# Shaping a nanobody against an ABM domain-containing protein

Target sequence: MYGTVAYLQTQPGAEANLLEQFRAKLPGLVTSYLFRMDAASNTYYAVVMFENKTAYVANANSPEQHTRYEAMRKLLTAEPEWHDGEVIHNMAYGL

Starting nanobody sequence: EVQLVESGGGVVQPGGSLRLSCVASRITFDIIRMAWYRQTPGNQRDWLATIFGSGNKYYADSVKGRFTVSRDNAKNTVYLQMNSLRPEDTALYYCRDSSTSYWGQGTLVTVSS

In silico complex, binder last:
Amino acid sequence: MYGTVAYLQTQPGAEANLLEQFRAKLPGLVTSYLFRMDAASNTYYAVVMFENKTAYVANANSPEQHTRYEAMRKLLTAEPEWHDGEVIHNMAYGL
Amino acid sequence: EVQLVESGGGVVQPGGSLRLSCVASRITFDIIRMAWYRQTPGNQRDWLATIFGSGNKYYADSVKGRFTVSRDNAKNTVYLQMNSLRPEDTALYYCRDSSTSYWGQGTLVTVSS
Repeated sequence: MYGTVAYLQTQPGAEANLLEQFRAKLPGLVTSYLFRMDAASNTYYAVVMFENKTAYVANANSPEQHTRYEAMRKLLTAEPEWHDGEVIHNMAYGL
Repeated sequence: EVQLVESGGGVVQPGGSLRLSCVASRITFDIIRMAWYRQTPGNQRDWLATIFGSGNKYYADSVKGRFTVSRDNAKNTVYLQMNSLRPEDTALYYCRDSSTSYWGQGTLVTVSS
């Protein structure tokens, strides 16, 4: 799996609109999480994981993703901090 | 490890121009996105511009219309063309991708008469 851990800072009251940005079904998407952070208001981490790097890159370069990114930027107070990487270990709960 | 090296900084008069370069070394140039930042002493780094692998470009309002980001895949290089420079553009300039763990030394731009 390959993806990103992105740090997001939003305008006040933007959470519902931010959640809408994560409803789309993406080719090769495996899982996503949006964390509401305890330490600061309007602060989130998004974890988005694709089957492989090729699928992640294809989505990142797609016109559809740029449309979603443009819509998301209107909700943010700062540019996202992207931390791309490969998943080298996972464990599902209850296995 | 990905290494990014900034260059092209210098001293210029107000209204002048500079072109900064960011060279990716020791890797294949397959950058999903590349961003430019600047920092003045005692302040956080400010985002300036992002270029995606698709060619899509995004700018901070403070530099839109004056700065242009571009890339040359044959040279593994991203550029920041800075026009109509102002004294408040005086800063240390950095490039970064999402795989780089560290900020480099940057390249200094000084705008003064």

The target is an ABM domain-containing protein from the Terrabacteria group. Its site combines a largely helical surface, from Lys53 to Arg73, with the loop residue Glu79 and a strand from Glu81 to Asp84. The nanobody's CDR2 faces the helices, CDR3 lies against the strand, and CDR1 reaches both.

All structures and outcomes here are computed predictions, and none comes from an assay. Numbering is sequential along each chain, with no antibody scheme. Each mutant is built from and compared with the best design so far, and its swaps are kept only if it improves on that design.

## CDR2 and the loops beside it

Would the G53V, N56R, Y59M, S98F mutant bind better or worse than the starting design?

It is predicted to bind worse. In CDR3, Ser98 hydrogen-bonds to target Asp84, including backbone to backbone. Phe98 gives this up and rests against target Glu81 and Trp82. In CDR2, Arg56 lacks the hydrogen bond that Asn56 makes to target His66, while positions 53 and 59 remain peripheral. The lost polar contacts may explain the decline.

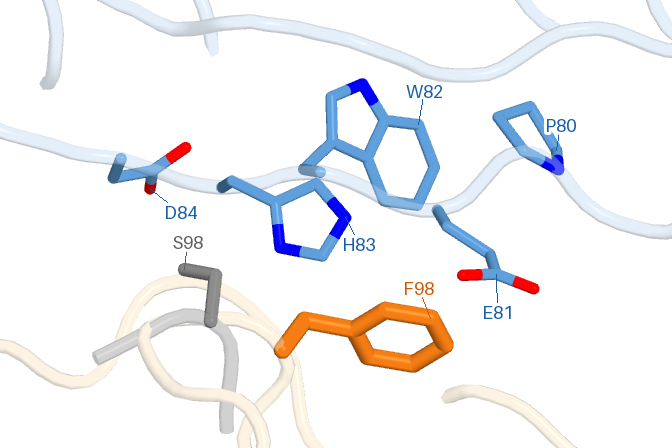
S98F is shown near target Glu81, Trp82 and Asp84, with the old side chain gray, the new one orange and the target blue. In every panel, a dashed line is a polar contact in that particular model; the discussion ignores those that don't recur across predictions.

Do I32L, G53L, N56Y and S98A make the nanobody a less effective binder?

No, it is predicted to be more effective, and all four swaps carry forward. Leu32 shifts its packing from target Tyr56 and Val57 to Ala60, and the binder's new Tyr56 lies against target Pro63 and His66. Leu53 only grazes target Asn61. Ala98 lets go of target Asp84, but neighboring Ser99 takes over the backbone hydrogen bond. A small residue at 98 may leave room for that pairing, though no swap is isolated.

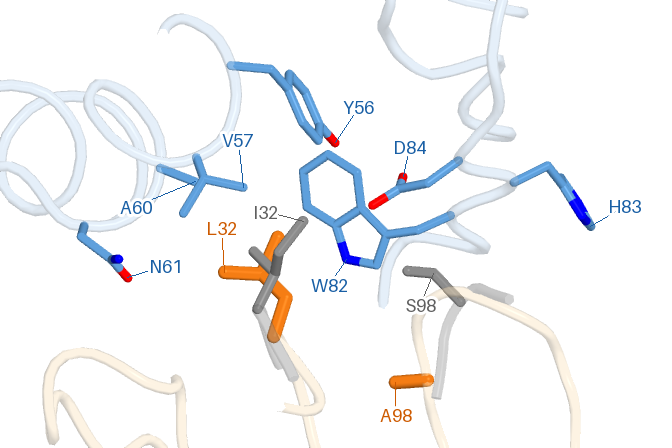
I32L and S98A are shown with target Tyr56, Val57, Ala60, Trp82 and Asp84.

Does the F29Y, S54A mutant gain or lose affinity?

It gains predicted affinity and becomes the best design so far. Ala54 stays against target Asn61 but drops the serine's hydrogen bonds to Asn61 and His66, suggesting that these are dispensable. Tyr29 comes just within reach of target Lys53, and Ser99 gains a hydrogen bond to target Asp84. The contacts do not settle which swap helps.

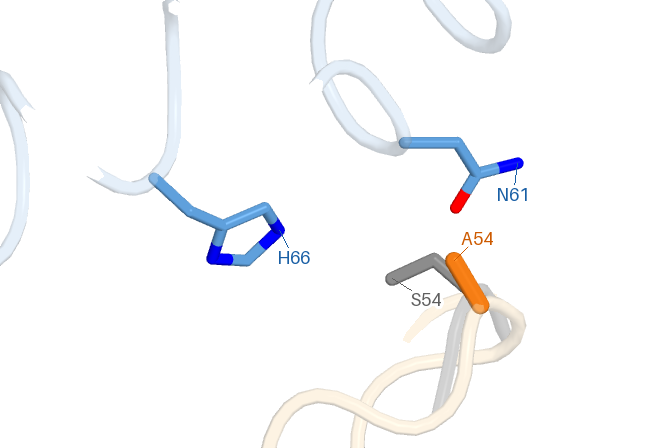
S54A is shown beside target Asn61 and His66.

Would the L53D, Y56R mutant bind better or worse than the best design so far?

The prediction is worse. Asp53 adds a hydrogen bond to target Asn61, and Arg56 meets target His66 as the tyrosine does. Nearby, binder Phe52 trades target Tyr69 for Ala60, and framework Trp47 reaches target Arg73. Drawing two charged groups partly out of water may cost more than the new contacts repay.

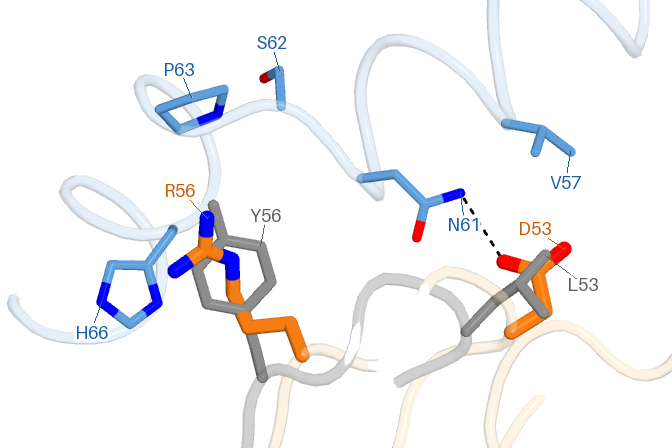
L53D and Y56R are shown near target Asn61, Pro63 and His66.

## Between the helices and the strand

Do R33F and Y58E weaken binding?

Yes, predicted binding is far weaker, and the nanobody cannot be placed reliably on the target. Before the swaps, Arg33 forms a salt bridge with target Asp84, hydrogen-bonds to target Tyr56 and leans on Trp82. Binder Tyr58 hydrogen-bonds to target His66 and covers Tyr69, Glu70 and Arg73. Phenylalanine cannot supply the charge, and glutamate would put an acid near target Glu70, so either swap could be harmful.

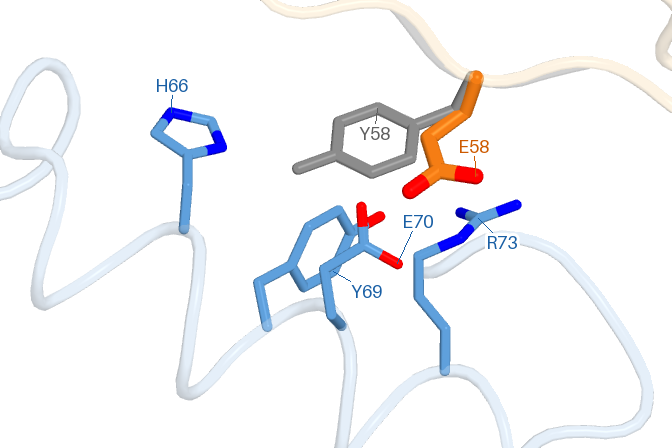
Y58E is overlaid on the earlier design's pose, with target His66, Tyr69, Glu70 and Arg73.

Is affinity gained or lost with F52V and S99T?

A large loss is predicted. Phe52 spans target His66, Tyr69 and Trp82, whereas the short Val52 merely brushes Ala60 and Asn61. Thr99 stays against target Asp84 without the serine's hydrogen bond. Binder Leu32, Trp47 and Tyr56 find extra contacts, but these apparently cannot replace the missing ring and bond.

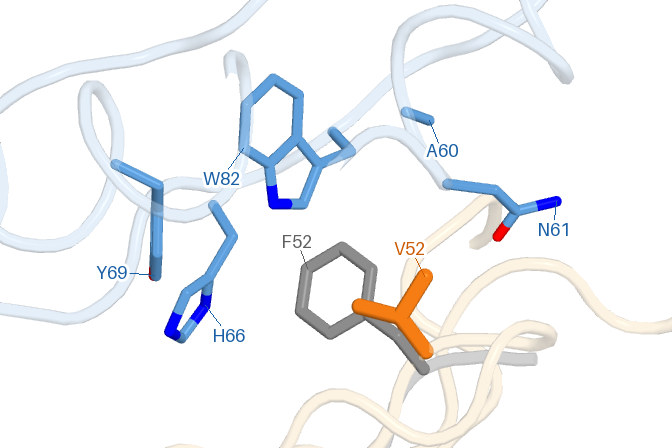
F52V is shown among target Ala60, Asn61, His66, Tyr69 and Trp82.

Would Y29E, L32H, R33M and A54N together give better or worse binding?

Computed binding is far worse, with no dependable bound arrangement. Met33 cannot form arginine's salt bridge to target Asp84. His32 and Asn54 bring polar groups to where leucine and alanine rest on target Ala60 and Asn61, while Glu29 alters the rim. The lost salt bridge is a plausible cause, but four swaps share the result.

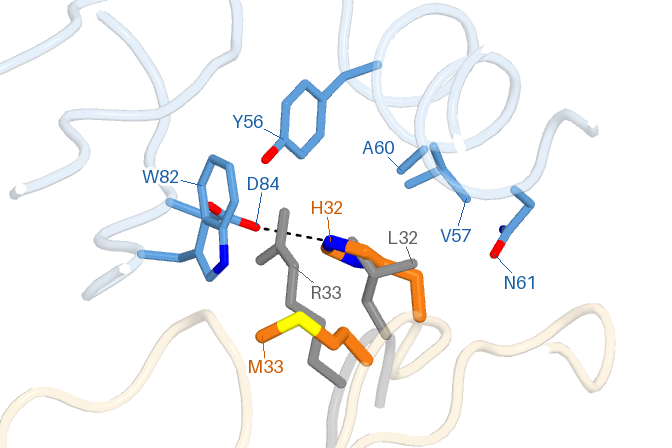
L32H and R33M are shown with target Tyr56, Ala60, Trp82 and Asp84.

Do Y58L and S99G leave the binder less effective?

Yes, it is expected to be much less effective. Leu58 retains contact with target His66 and Tyr69, but cannot hydrogen-bond to the histidine and no longer reaches Glu70 or Arg73. Binder Phe52 also leaves His66. Gly99 only skims the strand where serine holds target Asp84, so both halves of the interface seem to loosen.

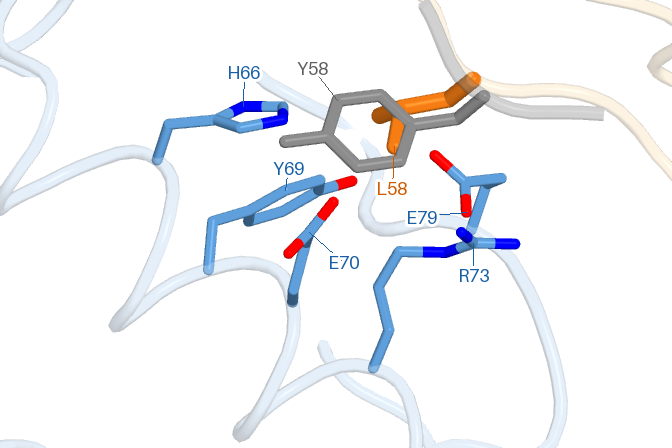
Y58L is shown against target His66, Tyr69, Glu70 and Arg73.

Does the Y29V, S99N mutant gain affinity or lose it?

It loses modelled affinity. Val29 gives up a faint contact with target Lys53. Asn99 makes a backbone hydrogen bond to target Asp84 but lacks serine's packing there, which suggests that the compact serine fits this strand better.

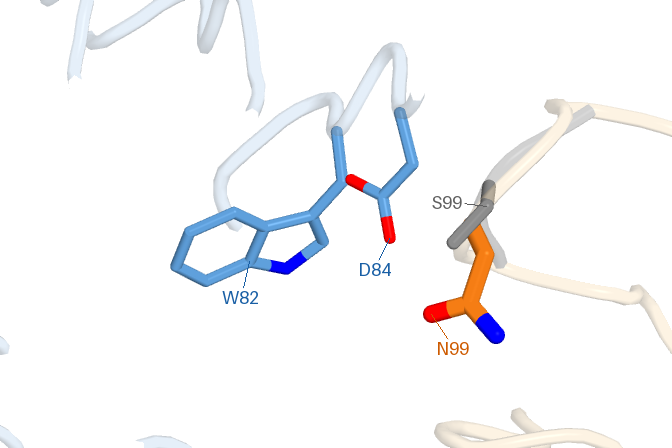
S99N is shown beside target Trp82 and Asp84.

## The helical face around target Ala60 and His66

Do Y29L and Y58F impair binding?

Yes, a large drop is predicted. Phe58 keeps the ring's contacts with target His66, Tyr69, Glu70 and Arg73, but has no hydroxyl to bond to His66. Binder Phe52 slips off that histidine too. Since Leu29 forfeits only a glancing contact with target Lys53, the hydroxyl is the likelier explanation.

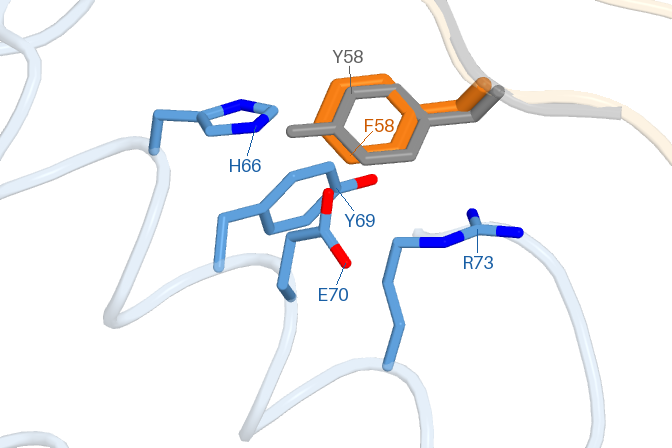
Y58F is shown with target His66, Tyr69, Glu70 and Arg73.

Would the L32F, Y59D mutant be a better or a worse binder?

It is predicted to be far worse. Phe32 sits on target Ala60 as leucine does, and Asp59 comes only marginally into contact with target Arg73. Elsewhere, Phe52 leaves target His66 and Ser99 loses its hydrogen bond to target Asp84. The added bulk or the new charge may shift how the loops sit.

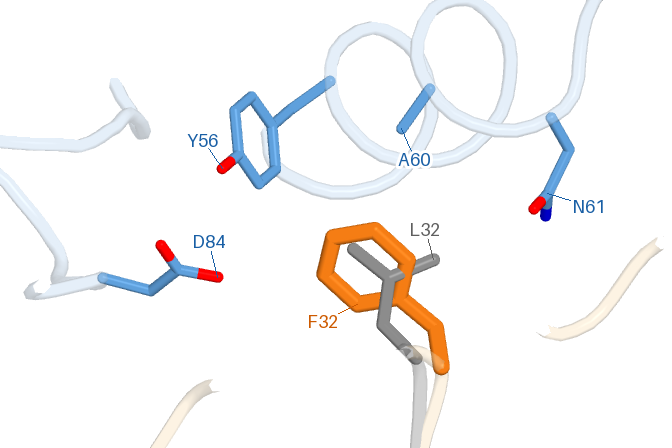
L32F is shown near target Tyr56, Ala60, Asn61 and Asp84.

Do Y56W and Y58F reduce the nanobody's ability to bind?

Yes, computed binding falls sharply. Trp56 extends beyond target His66 to Asn61 and Pro63, and hydrogen-bonds to the Asn61 backbone. Yet Phe58 loses both the bond to target His66 and contact with Glu70, and Phe52 again leaves His66. Two Y58F mutants with different partners now point to the hydroxyl, which may help organize CDR2 around the histidine.

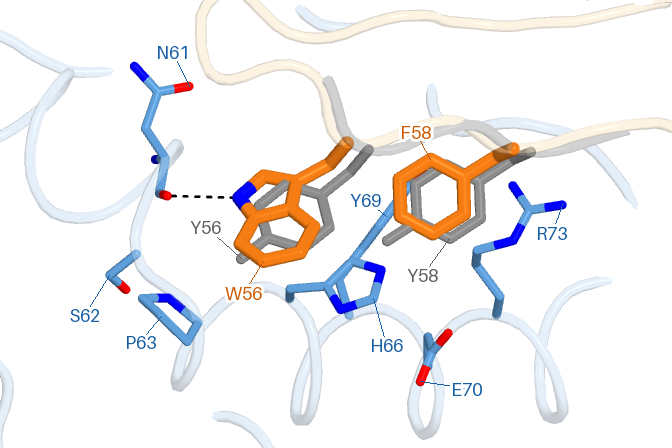
Y56W and Y58F are shown with target Asn61, Pro63, His66, Tyr69 and Glu70.

## CDR2 and CDR3 around target His66 and Trp82

Does affinity rise or fall with L32T, F52Y, A98F and T100G?

Predicted affinity falls. Tyr52 keeps target His66 but loses Tyr69 and Trp82, perhaps because its hydroxyl suits that aromatic patch poorly. Thr32 replaces leucine's packing against target Ala60 with scattered light contacts. Phe98 meets target Trp82 and pairs with the Asp84 backbone, while Ser99 and Gly100 disengage. A new backbone hydrogen bond from Leu53 to target Asn61 does not appear to compensate.

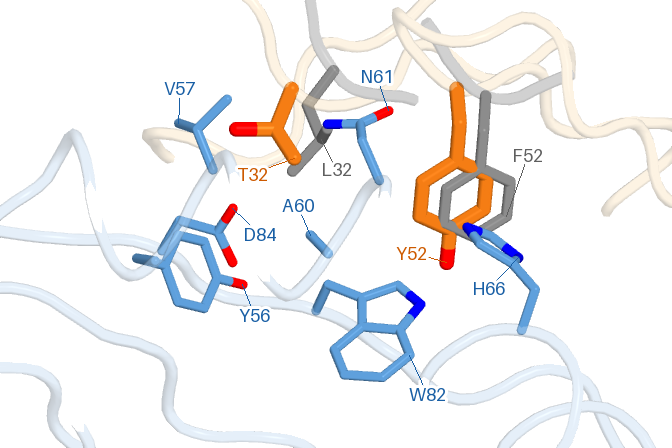
F52Y and L32T are shown with target Tyr56, Ala60, His66 and Trp82.

Would F52N with A98Y bind better or worse than the best design so far?

Far worse binding is expected. Asn52 hydrogen-bonds to the backbone of target Ala60 but abandons His66, Tyr69 and Trp82. Tyr98 gains packing against target Glu79 and Trp82, and Leu32 against target Tyr56, while Ser99 loses target Asp84 and Tyr58 loses target Arg73. As with valine, removing the ring at 52 probably leaves a gap.

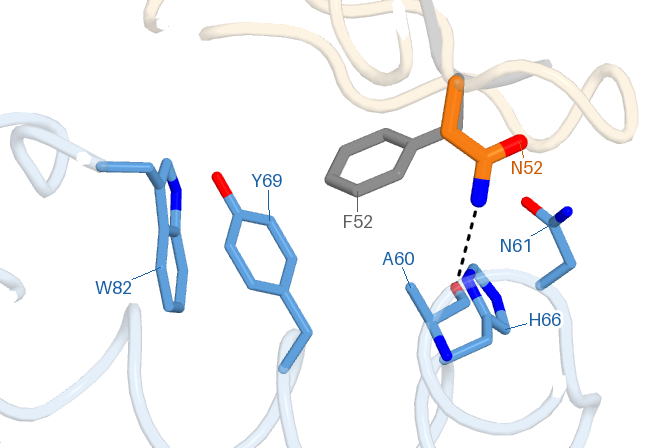
F52N is shown among target Ala60, His66, Tyr69 and Trp82.

Do Y29Q, R33I, Y56Q and Y58E make binding less effective?

Yes, far less in the prediction, which yields no trustworthy complex. The swaps remove the salt bridge to target Asp84, both binder tyrosines that lie against target His66, and the ring near target Lys53. With so much changed, the cause cannot be narrowed to one swap.

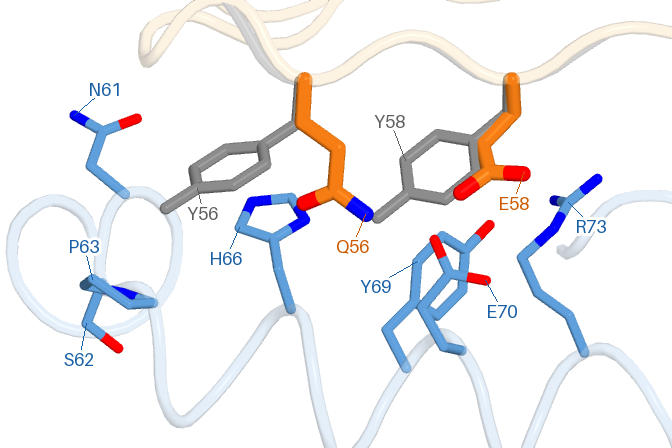
Y58E and Y56Q are overlaid on the earlier design's pose, near target Pro63, His66, Glu70 and Arg73.

Does the Y56I, Y59D mutant gain or lose affinity?

It is predicted to lose affinity. Ile56 still touches target His66, and position 59 has no lasting contact before or after, so the contacts do not explain the loss. A flat ring may suit the histidine better, or Asp59 may unsettle the binder's own loop.

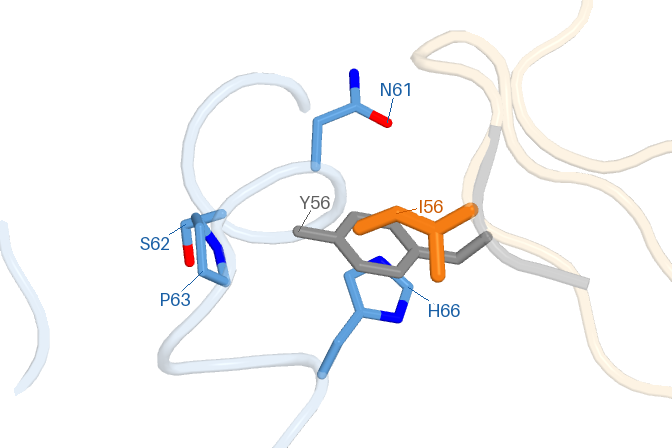
Y56I is shown beside target Asn61, Ser62, Pro63 and His66.

Would the F52W, S101G mutant bind better or worse?

It is predicted to bind better, and both swaps carry forward. Trp52 keeps phenylalanine's contacts with target His66, Tyr69 and Trp82 and adds Ala60. Leu32 also reaches target Tyr56, although Ser99 loses a hydrogen bond to target Asp84. The larger indole plausibly fills the space between helices and strand more completely. Position 101 stays off the target, but an indirect contribution from glycine remains possible.

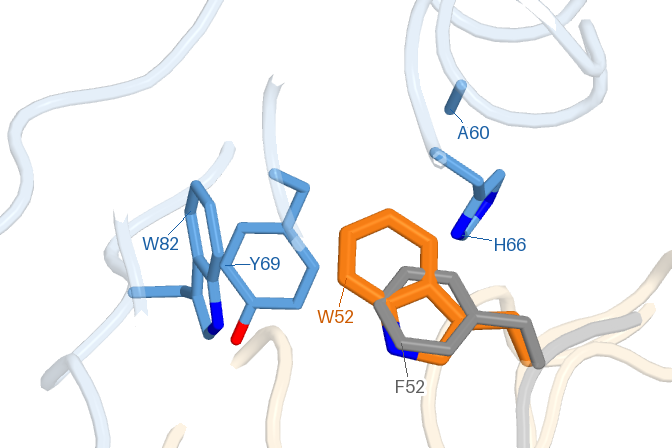
F52W is shown among target Ala60, His66, Tyr69 and Trp82.

Do Y29K, L32W, R33I and Y56R render this design less effective?

Yes, modelled binding is far poorer, and no reliable placement emerges. Ile33 cannot pair with target Asp84, and Trp32 may crowd the spot where leucine meets target Tyr56 and Ala60. Arg56 replaces a ring against target His66, and Lys29 would bring a like charge near target Lys53. Every mutant lacking Arg33 fares this way, though always with other swaps present.

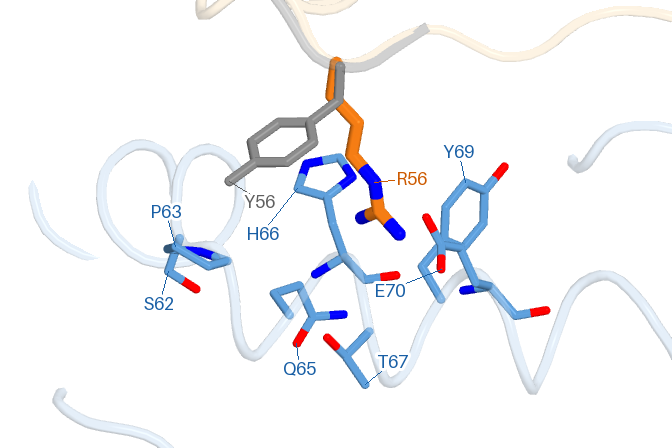
Y56R is overlaid on the earlier design's pose, near target Pro63, His66 and Glu70.

## The whole interface

The best design overall carries F29Y, I32L, F52W, G53L, S54A, N56Y, S98A and S101G. It is predicted to bind far better than the start, with a confidently modelled interface.

Final sequence: EVQLVESGGGVVQPGGSLRLSCVASRITYDILRMAWYRQTPGNQRDWLATIWLAGYKYYADSVKGRFTVSRDNAKNTVYLQMNSLRPEDTALYYCRDASTGYWGQGTLVTVSS

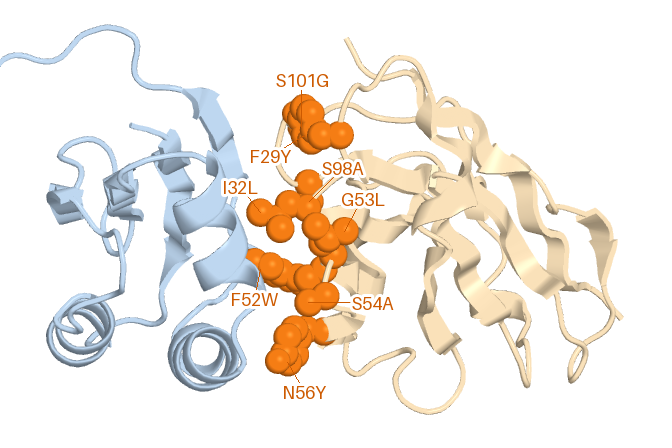
The final complex is shown with the target pale blue, the binder pale orange and the side chains that differ from the start as orange spheres.

The predictions favor an aromatic CDR2 gathered around target His66. Binder position 52 prefers a large, mostly nonpolar ring, with tryptophan reaching target Ala60, Tyr69 and Trp82 as well. Position 58 calls for tyrosine, whose ring covers the helix and whose hydroxyl appears to anchor it to His66. Tyrosine also suits binder position 56, while modest nonpolar residues, Leu32 and Ala54, fit against target Ala60 and Asn61.

Along the strand, the predictions favor Arg33 paired with target Asp84, and a small residue at 98 beside Ser99, which bonds to the Asp84 backbone. In the final model, binder Arg96 adds a salt bridge to target Glu81, and Trp47 rests on target Glu79.

Because the swaps come in groups, the cautions are inferences: avoid replacing Arg33, removing the ring or hydroxyl at 58, shrinking 52 or making it more polar, and crowding 32 or 98. New contacts elsewhere are not predicted to make up for losing the central ones.